# Side-chain replacements in a minibinder against a Vibrio DUF1851 protein

The target was a DUF1851 domain-containing protein from Vibrio.

Target sequence: MQFIWEVSDVEIDTLLPQWKWLLNPTGKPLYLTIMGDWLFGEVDGSISLLSVLDGTYETIASDFHEYNKMNKSQDWCDNVFLTSWYDLALEHGLQPKQDECLGWNLHPVIGGEFCMENLQVFTMKVYQSLMSQLHFQLQHANT

Starting binder sequence: SLAYVLRFLLELFEGADPLVPELLAEFRRAEAAGELTDAVLNEMFIRLFAIMNERLRKDAEAQ

Folding the sequences together gives this model.
Amino acid sequence: MQFIWEVSDVEIDTLLPQWKWLLNPTGKPLYLTIMGDWLFGEVDGSISLLSVLDGTYETIASDFHEYNKMNKSQDWCDNVFLTSWYDLALEHGLQPKQDECLGWNLHPVIGGEFCMENLQVFTMKVYQSLMSQLHFQLQHANT
Amino acid sequence: SLAYVLRFLLELFEGADPLVPELLAEFRRAEAAGELTDAVLNEMFIRLFAIMNERLRKDAEAQ
């Protein structure tokens, strides 16, 4: 399974609305990763990441040239996309199929450990729904 | 608090699978008993995620 791919209209229409509370309205969705993260192109040419891990929408590169340069670094990709966890998952027989992703049984933001025992295959739709709502509540709850 | 977040998610997804109302009832009993420890909350988060993941897989197989 590819790690990252160009988003389809179906993916945009079915998965992205759940993140509306976090999105930049003028950002254009470009890519989706097997870890459930999204990349967006902004009007000014910058590239933004919707991180399912952090529940954030932040600029990660000033343009595609910078992004393409940085995505050649293994360390950068591991920090931004968790690519080492994808590699380790494949080695341990976790292979997401179409419409699936890798995710955490107990999300790290609420205390889950970064370990293989916590990593699992989820249906992408389920994971996007759970993560968008989890992060919304963590960021907007009066607690 | 994680308890508040979990209760909200259980209520939001209550209609998605019959196991979610059962888990919500367990949550409410533990809350009333003062037994919502971090370990209990973590286990209930894991169970909710598993219920939702299994429900969608079963729906896809029934197609």

Every structure and every effect on binding described here came from computation, not from experiment.

## Around target Leu130, Leu106 and Thr123

The first trial, p.Phe13Met, was predicted to weaken binding relative to the starting design, our first incumbent. On binder helix 1, Phe13 had rested against target Ser129 and Leu130. The methionine variant could not be placed reliably, so we could only infer that a flexible chain was a poor substitute for a broad, rigid ring.

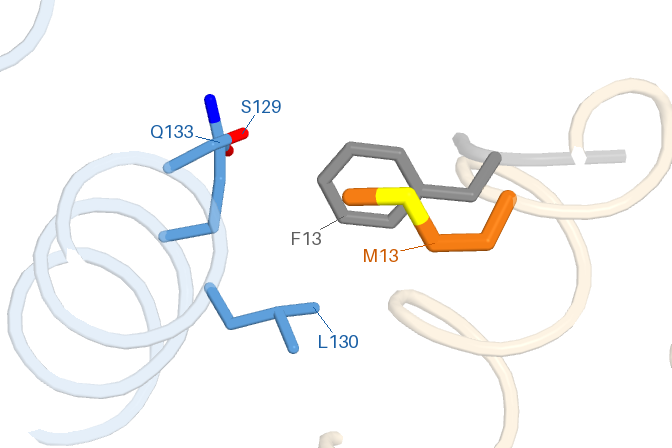
The site of p.Phe13Met is shown with target Ser129, Leu130 and Gln133, with the old side chain gray, the new one orange and target residues blue. Throughout, dashed lines are the polar contacts of just the one model drawn; only those that persist from model to model count as bonds in the text.

With p.Ile46Leu, on binder helix 3, computed binding went down. Ile46 had lain against Asn105 and Leu106 in a target loop, and the leucine variant gave no trustworthy model. The two side chains are isomers, which suggested that the position of the branch mattered here.

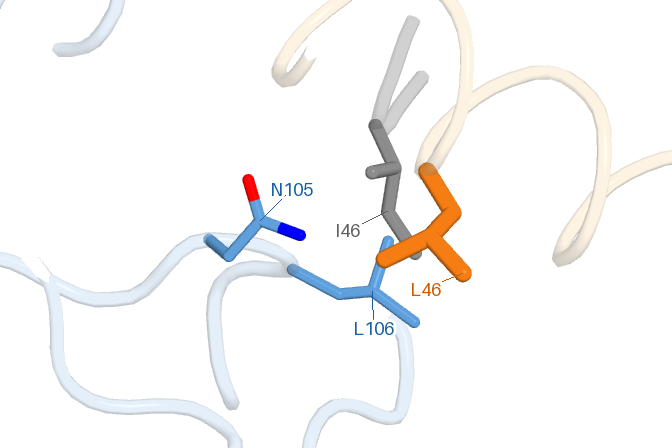
Target Asn105 and Leu106 appear beside p.Ile46Leu.

The next trial, p.Asn53Arg, was predicted to impair binding. From helix 3, Asn53 had hydrogen-bonded to the backbone of target Val121 and Thr123 while touching Phe122. A short amide can both donate and accept hydrogen bonds, which suits an exposed strand. Arginine is longer and its side chain only donates, so it probably could not reproduce that pairing, although its placement remained uncertain.

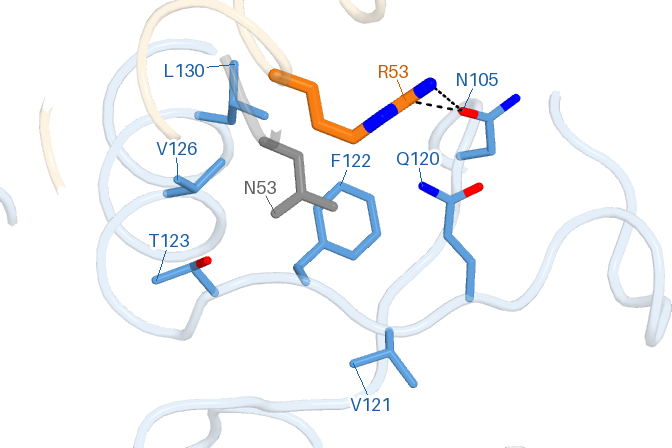
This view shows p.Asn53Arg among target Asn105, Gln120, Val121, Phe122, Thr123, Val126 and Leu130.

## Target Gln133 and the flanks of the interface

Back on helix 1, p.Leu12His made predicted binding much stronger, and this variant became the incumbent. Histidine lay against target Gln133, just as leucine had. The new contacts appeared nearby, where binder Val5 reached target Leu138 and binder Phe13 reached Gln133. One reading was that a flat ring fitted the glutamine better and let the helix settle against the target.

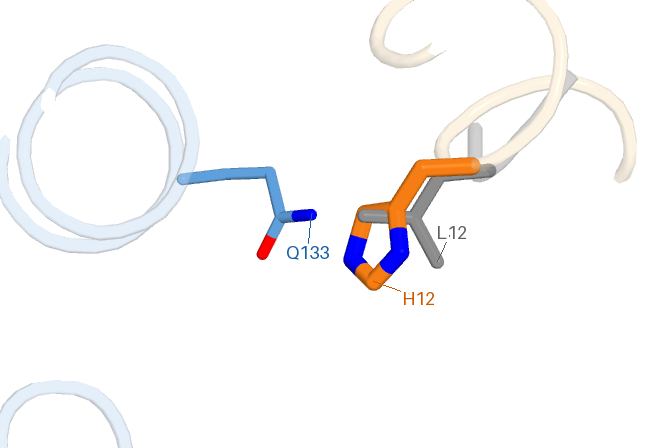
The replacement p.Leu12His is drawn with target Gln133.

On that background, p.Leu56Ile left computed binding about the same and was not kept. Leu56, on helix 3, had touched target Thr123, Lys125 and Val126. Isoleucine retained Thr123 and Val126, suggesting that the contact with the lysine contributed little.

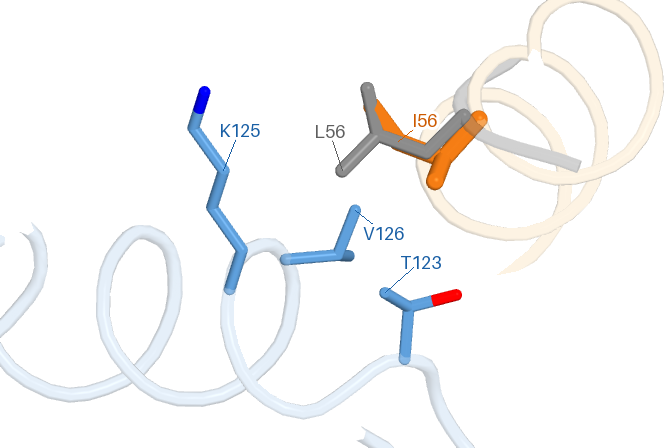
Target Thr123, Lys125 and Val126 are shown around p.Leu56Ile.

Computed binding went down sharply with p.Phe45Ile. In the incumbent, this helix 3 ring had covered Leu106 and Ile110, hydrophobic residues of the target loop. The smaller isoleucine may have covered them less well in this design, but there was no dependable model in which to check that idea.

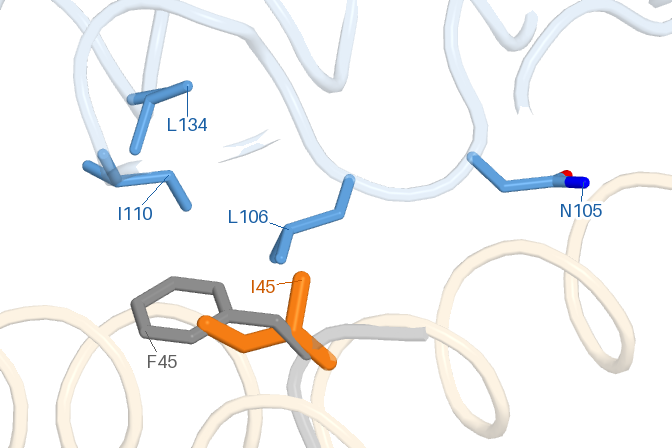
Here p.Phe45Ile appears with target Asn105, Leu106, Ile110 and Leu134.

Near the start of helix 1, p.Tyr4Ser was predicted to diminish binding. Tyr4 had only grazed target Asn142 in the incumbent, and serine made no lasting contact with the target. Shorter reach may have played a part, though so faint a contact did not really explain the loss.

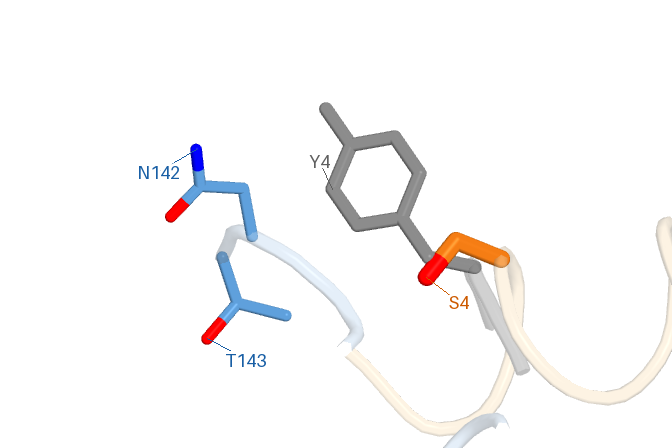
The site of p.Tyr4Ser is shown with target Asn142 and Thr143.

The trial of p.His12Phe produced no clear change in predicted binding, so histidine stayed. Both rings leaned on target Gln133, while farther away binder Leu56 lost its contact with Lys125. Since phenylalanine matched histidine and leucine had fallen well short, ring shape seemed more important here than polarity.

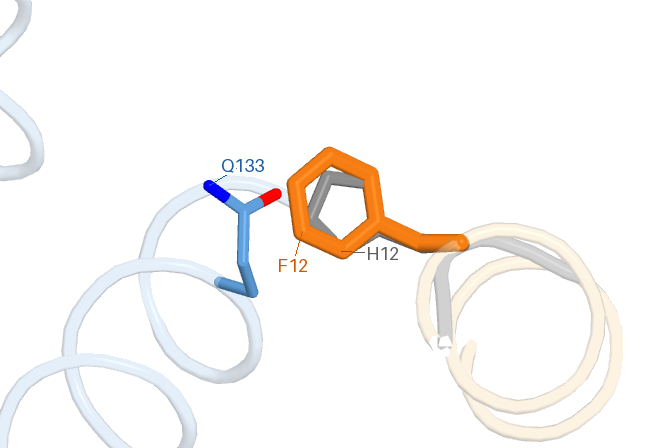
Target Gln133 is drawn next to p.His12Phe.

## Along the target helix, around Gln137 and Val126

The replacement p.Phe8Lys was predicted to boost binding greatly, and it joined His12 in the incumbent. Both the old and new side chains on helix 1 lay against target Gln137. Around them, binder Leu9 gained a contact with Gln137 and binder His12 formed a hydrogen bond to target Gln133, while Leu56 let go of target Lys125. A plausible explanation was that a bulky hydrophobic ring suited this polar spot poorly, and that a polar side chain allowed its neighbors to fit more closely.

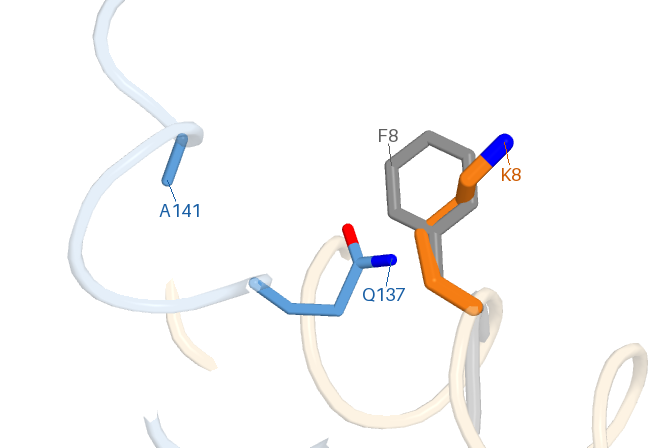
This view shows p.Phe8Lys with target Gln137 and Ala141.

With p.Leu56Gly, computed binding went up, and the glycine was carried forward as well. Leucine had sat against target Thr123 and Val126, whereas glycine scarcely brushed them. Those contacts did not account for the gain. Removing bulk might have eased the fit of helix 3, which would also agree with the equally bulky isoleucine having made no difference.

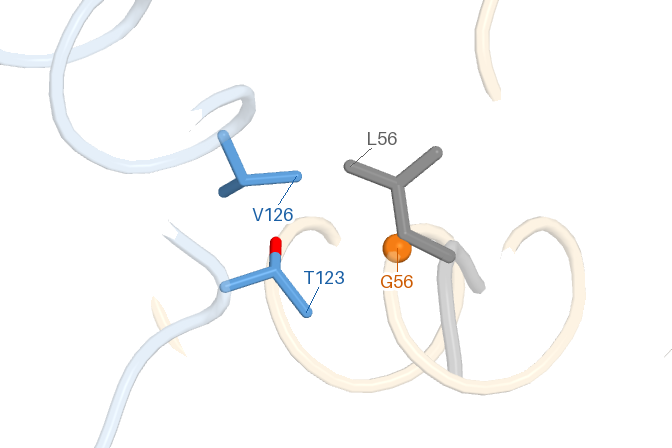
Target Thr123 and Val126 accompany p.Leu56Gly.

Reversing a charge with p.Lys8Glu left predicted binding essentially unchanged, and Lys8 remained. Glutamate rested on target Gln137 as lysine had. The earlier gain at this position therefore seemed not to depend on a positive charge, which made sense opposite an uncharged amide.

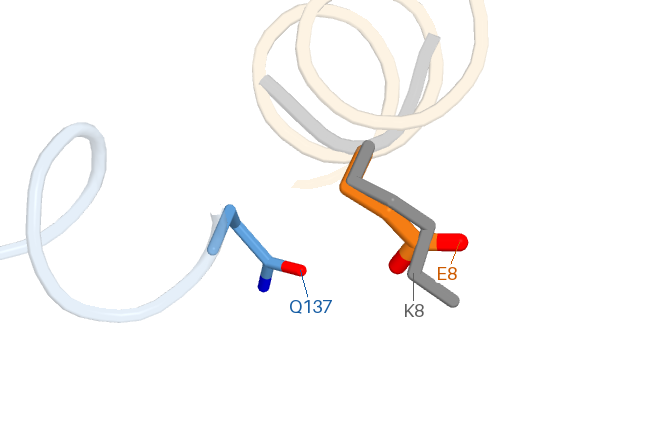
The replacement p.Lys8Glu is shown beside target Gln137.

Computed binding held steady with p.Tyr4Arg, and the incumbent kept its tyrosine. In this background Tyr4 touched target Ala141, and arginine did the same. Taken with the serine result, this hinted that the position needed a side chain of some length, whether aromatic or charged.

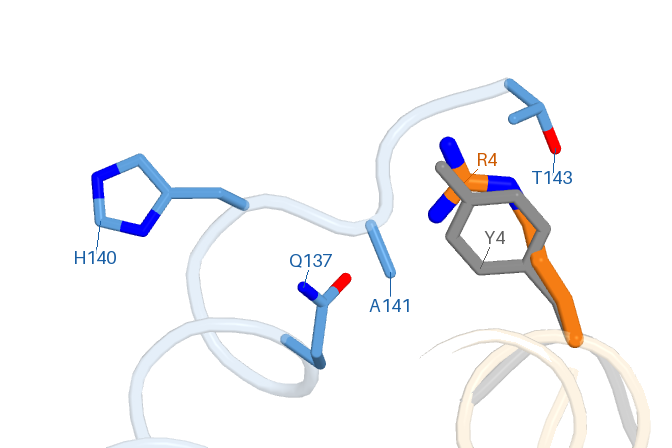
Here p.Tyr4Arg appears with target Gln137, His140, Ala141 and Thr143.

On helix 3, p.Met52Trp was predicted to weaken binding. Methionine had lain against target Leu130. Tryptophan kept that contact, reached Val126 and added a hydrogen bond to Ser129, so the contacts alone would have misled us. Perhaps the large, rigid ring was harder to accommodate than a chain that could bend to the surface.

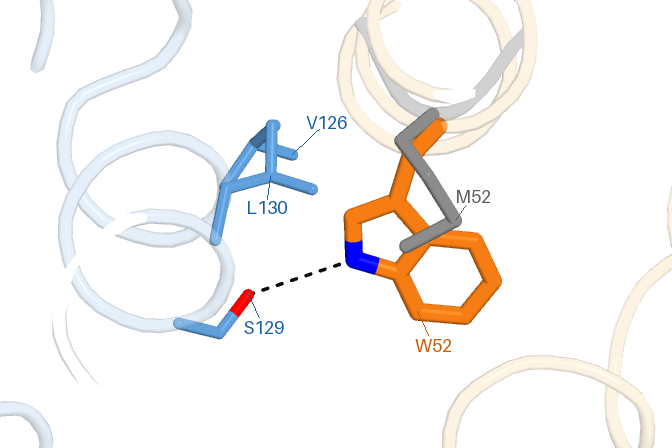
Target Val126, Ser129 and Leu130 are drawn around p.Met52Trp.

The trial of p.Lys8Ser made little difference to computed binding, and lysine was retained. Serine preserved the contact with target Gln137 and also hydrogen-bonded to it. Positive, negative and small neutral side chains had now fared alike, supporting the inference that the benefit at position 8 came from exchanging phenylalanine for something polar.

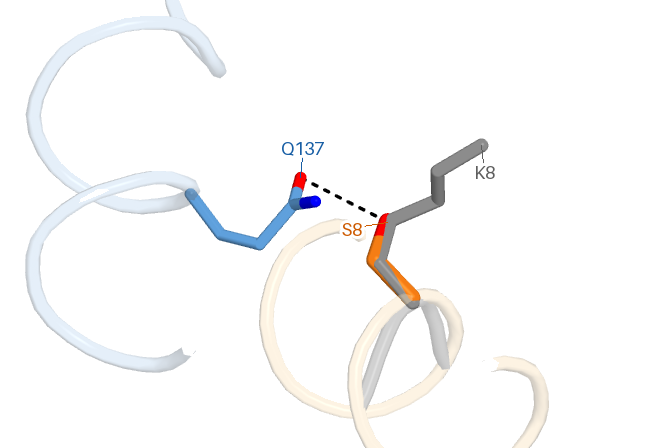
The site of p.Lys8Ser is shown with target Gln137.

## The hydrophobic patch at target Leu106, Ile110 and Leu134

When p.Phe45Ile was tried on the incumbent that now carried Lys8 and Gly56, predicted binding stayed about level, and Phe45 was kept. Isoleucine touched target Leu106 and Ile110 as the ring had. Binder Phe49 gained a contact with target Asn105, and binder Leu9 lost its contact with Gln137. The same replacement had been very costly earlier, so a better fit elsewhere may have made it tolerable, though neither Lys8 nor Gly56 could be credited alone.

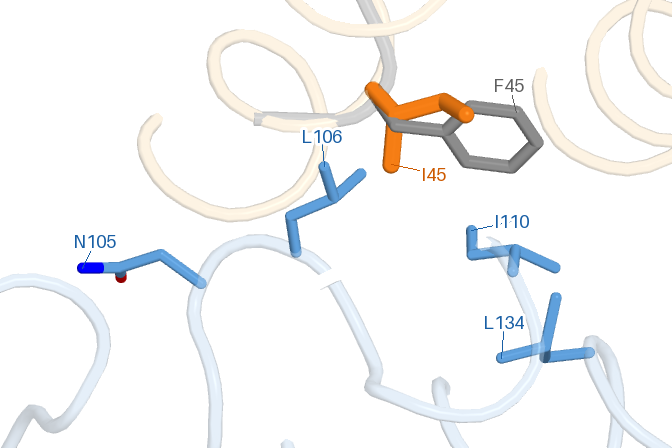
This view shows p.Phe45Ile among target Asn105, Leu106, Ile110 and Leu134.

On helix 1, p.Leu9Val had no appreciable effect on computed binding and was not adopted. Leucine had spanned target Gln133, Leu134 and Gln137, while the shorter valine reached only the glutamines. Binder Phe45 picked up the contact with Leu134, which may have offset the loss.

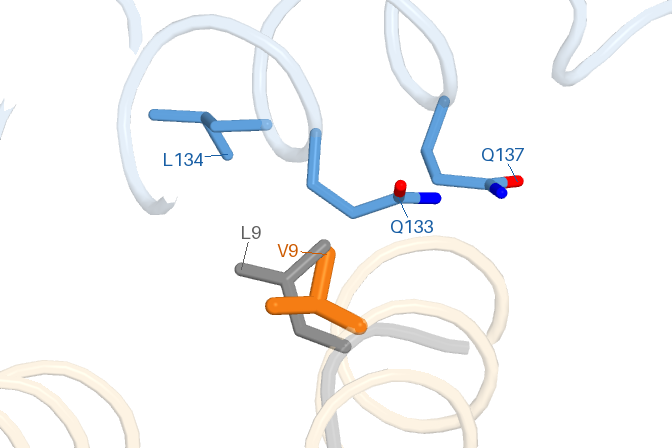
Target Gln133, Leu134 and Gln137 appear beside p.Leu9Val.

## The interface as a whole

The best design overall was p.Leu12His+p.Phe8Lys+p.Leu56Gly, whose predicted binding was much stronger than that of the starting design.

Its sequence was: SLAYVLRKLLEHFEGADPLVPELLAEFRRAEAAGELTDAVLNEMFIRLFAIMNERGRKDAEAQ

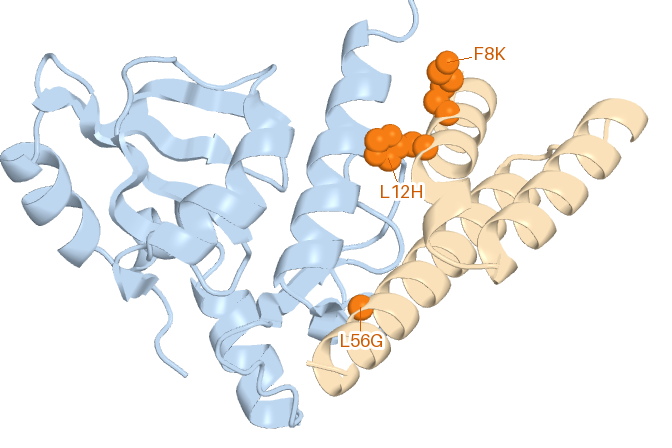
The whole final complex is shown with the target pale blue, the binder pale orange and the side chains that differ from the start as orange spheres.

So what did this target want from a binder? The predictions favored a hydrophobic center, with binder Phe13 and Met52 against target Leu130, Ile46 against Leu106, and Phe45 across Leu106 and Ile110. Binder Phe49 lay against target Phe122, Leu130 and Met131, although no trial tested it. Beside that center, they favored the short amide of Asn53, paired with the backbone of the target strand.

Along the target's glutamines, the predictions favored a ring at binder position 12 and a polar residue of any tested charge at position 8, with either leucine or valine at position 9. At the margins, they preferred a long side chain at position 4 and glycine at position 56.

The choices to avoid, by the same predictions, were serine at 4, phenylalanine at 8, leucine at 12 or 46, methionine at 13, tryptophan at 52 and arginine at 53. Isoleucine at 45 was tolerated in only one background, which left phenylalanine the safer choice.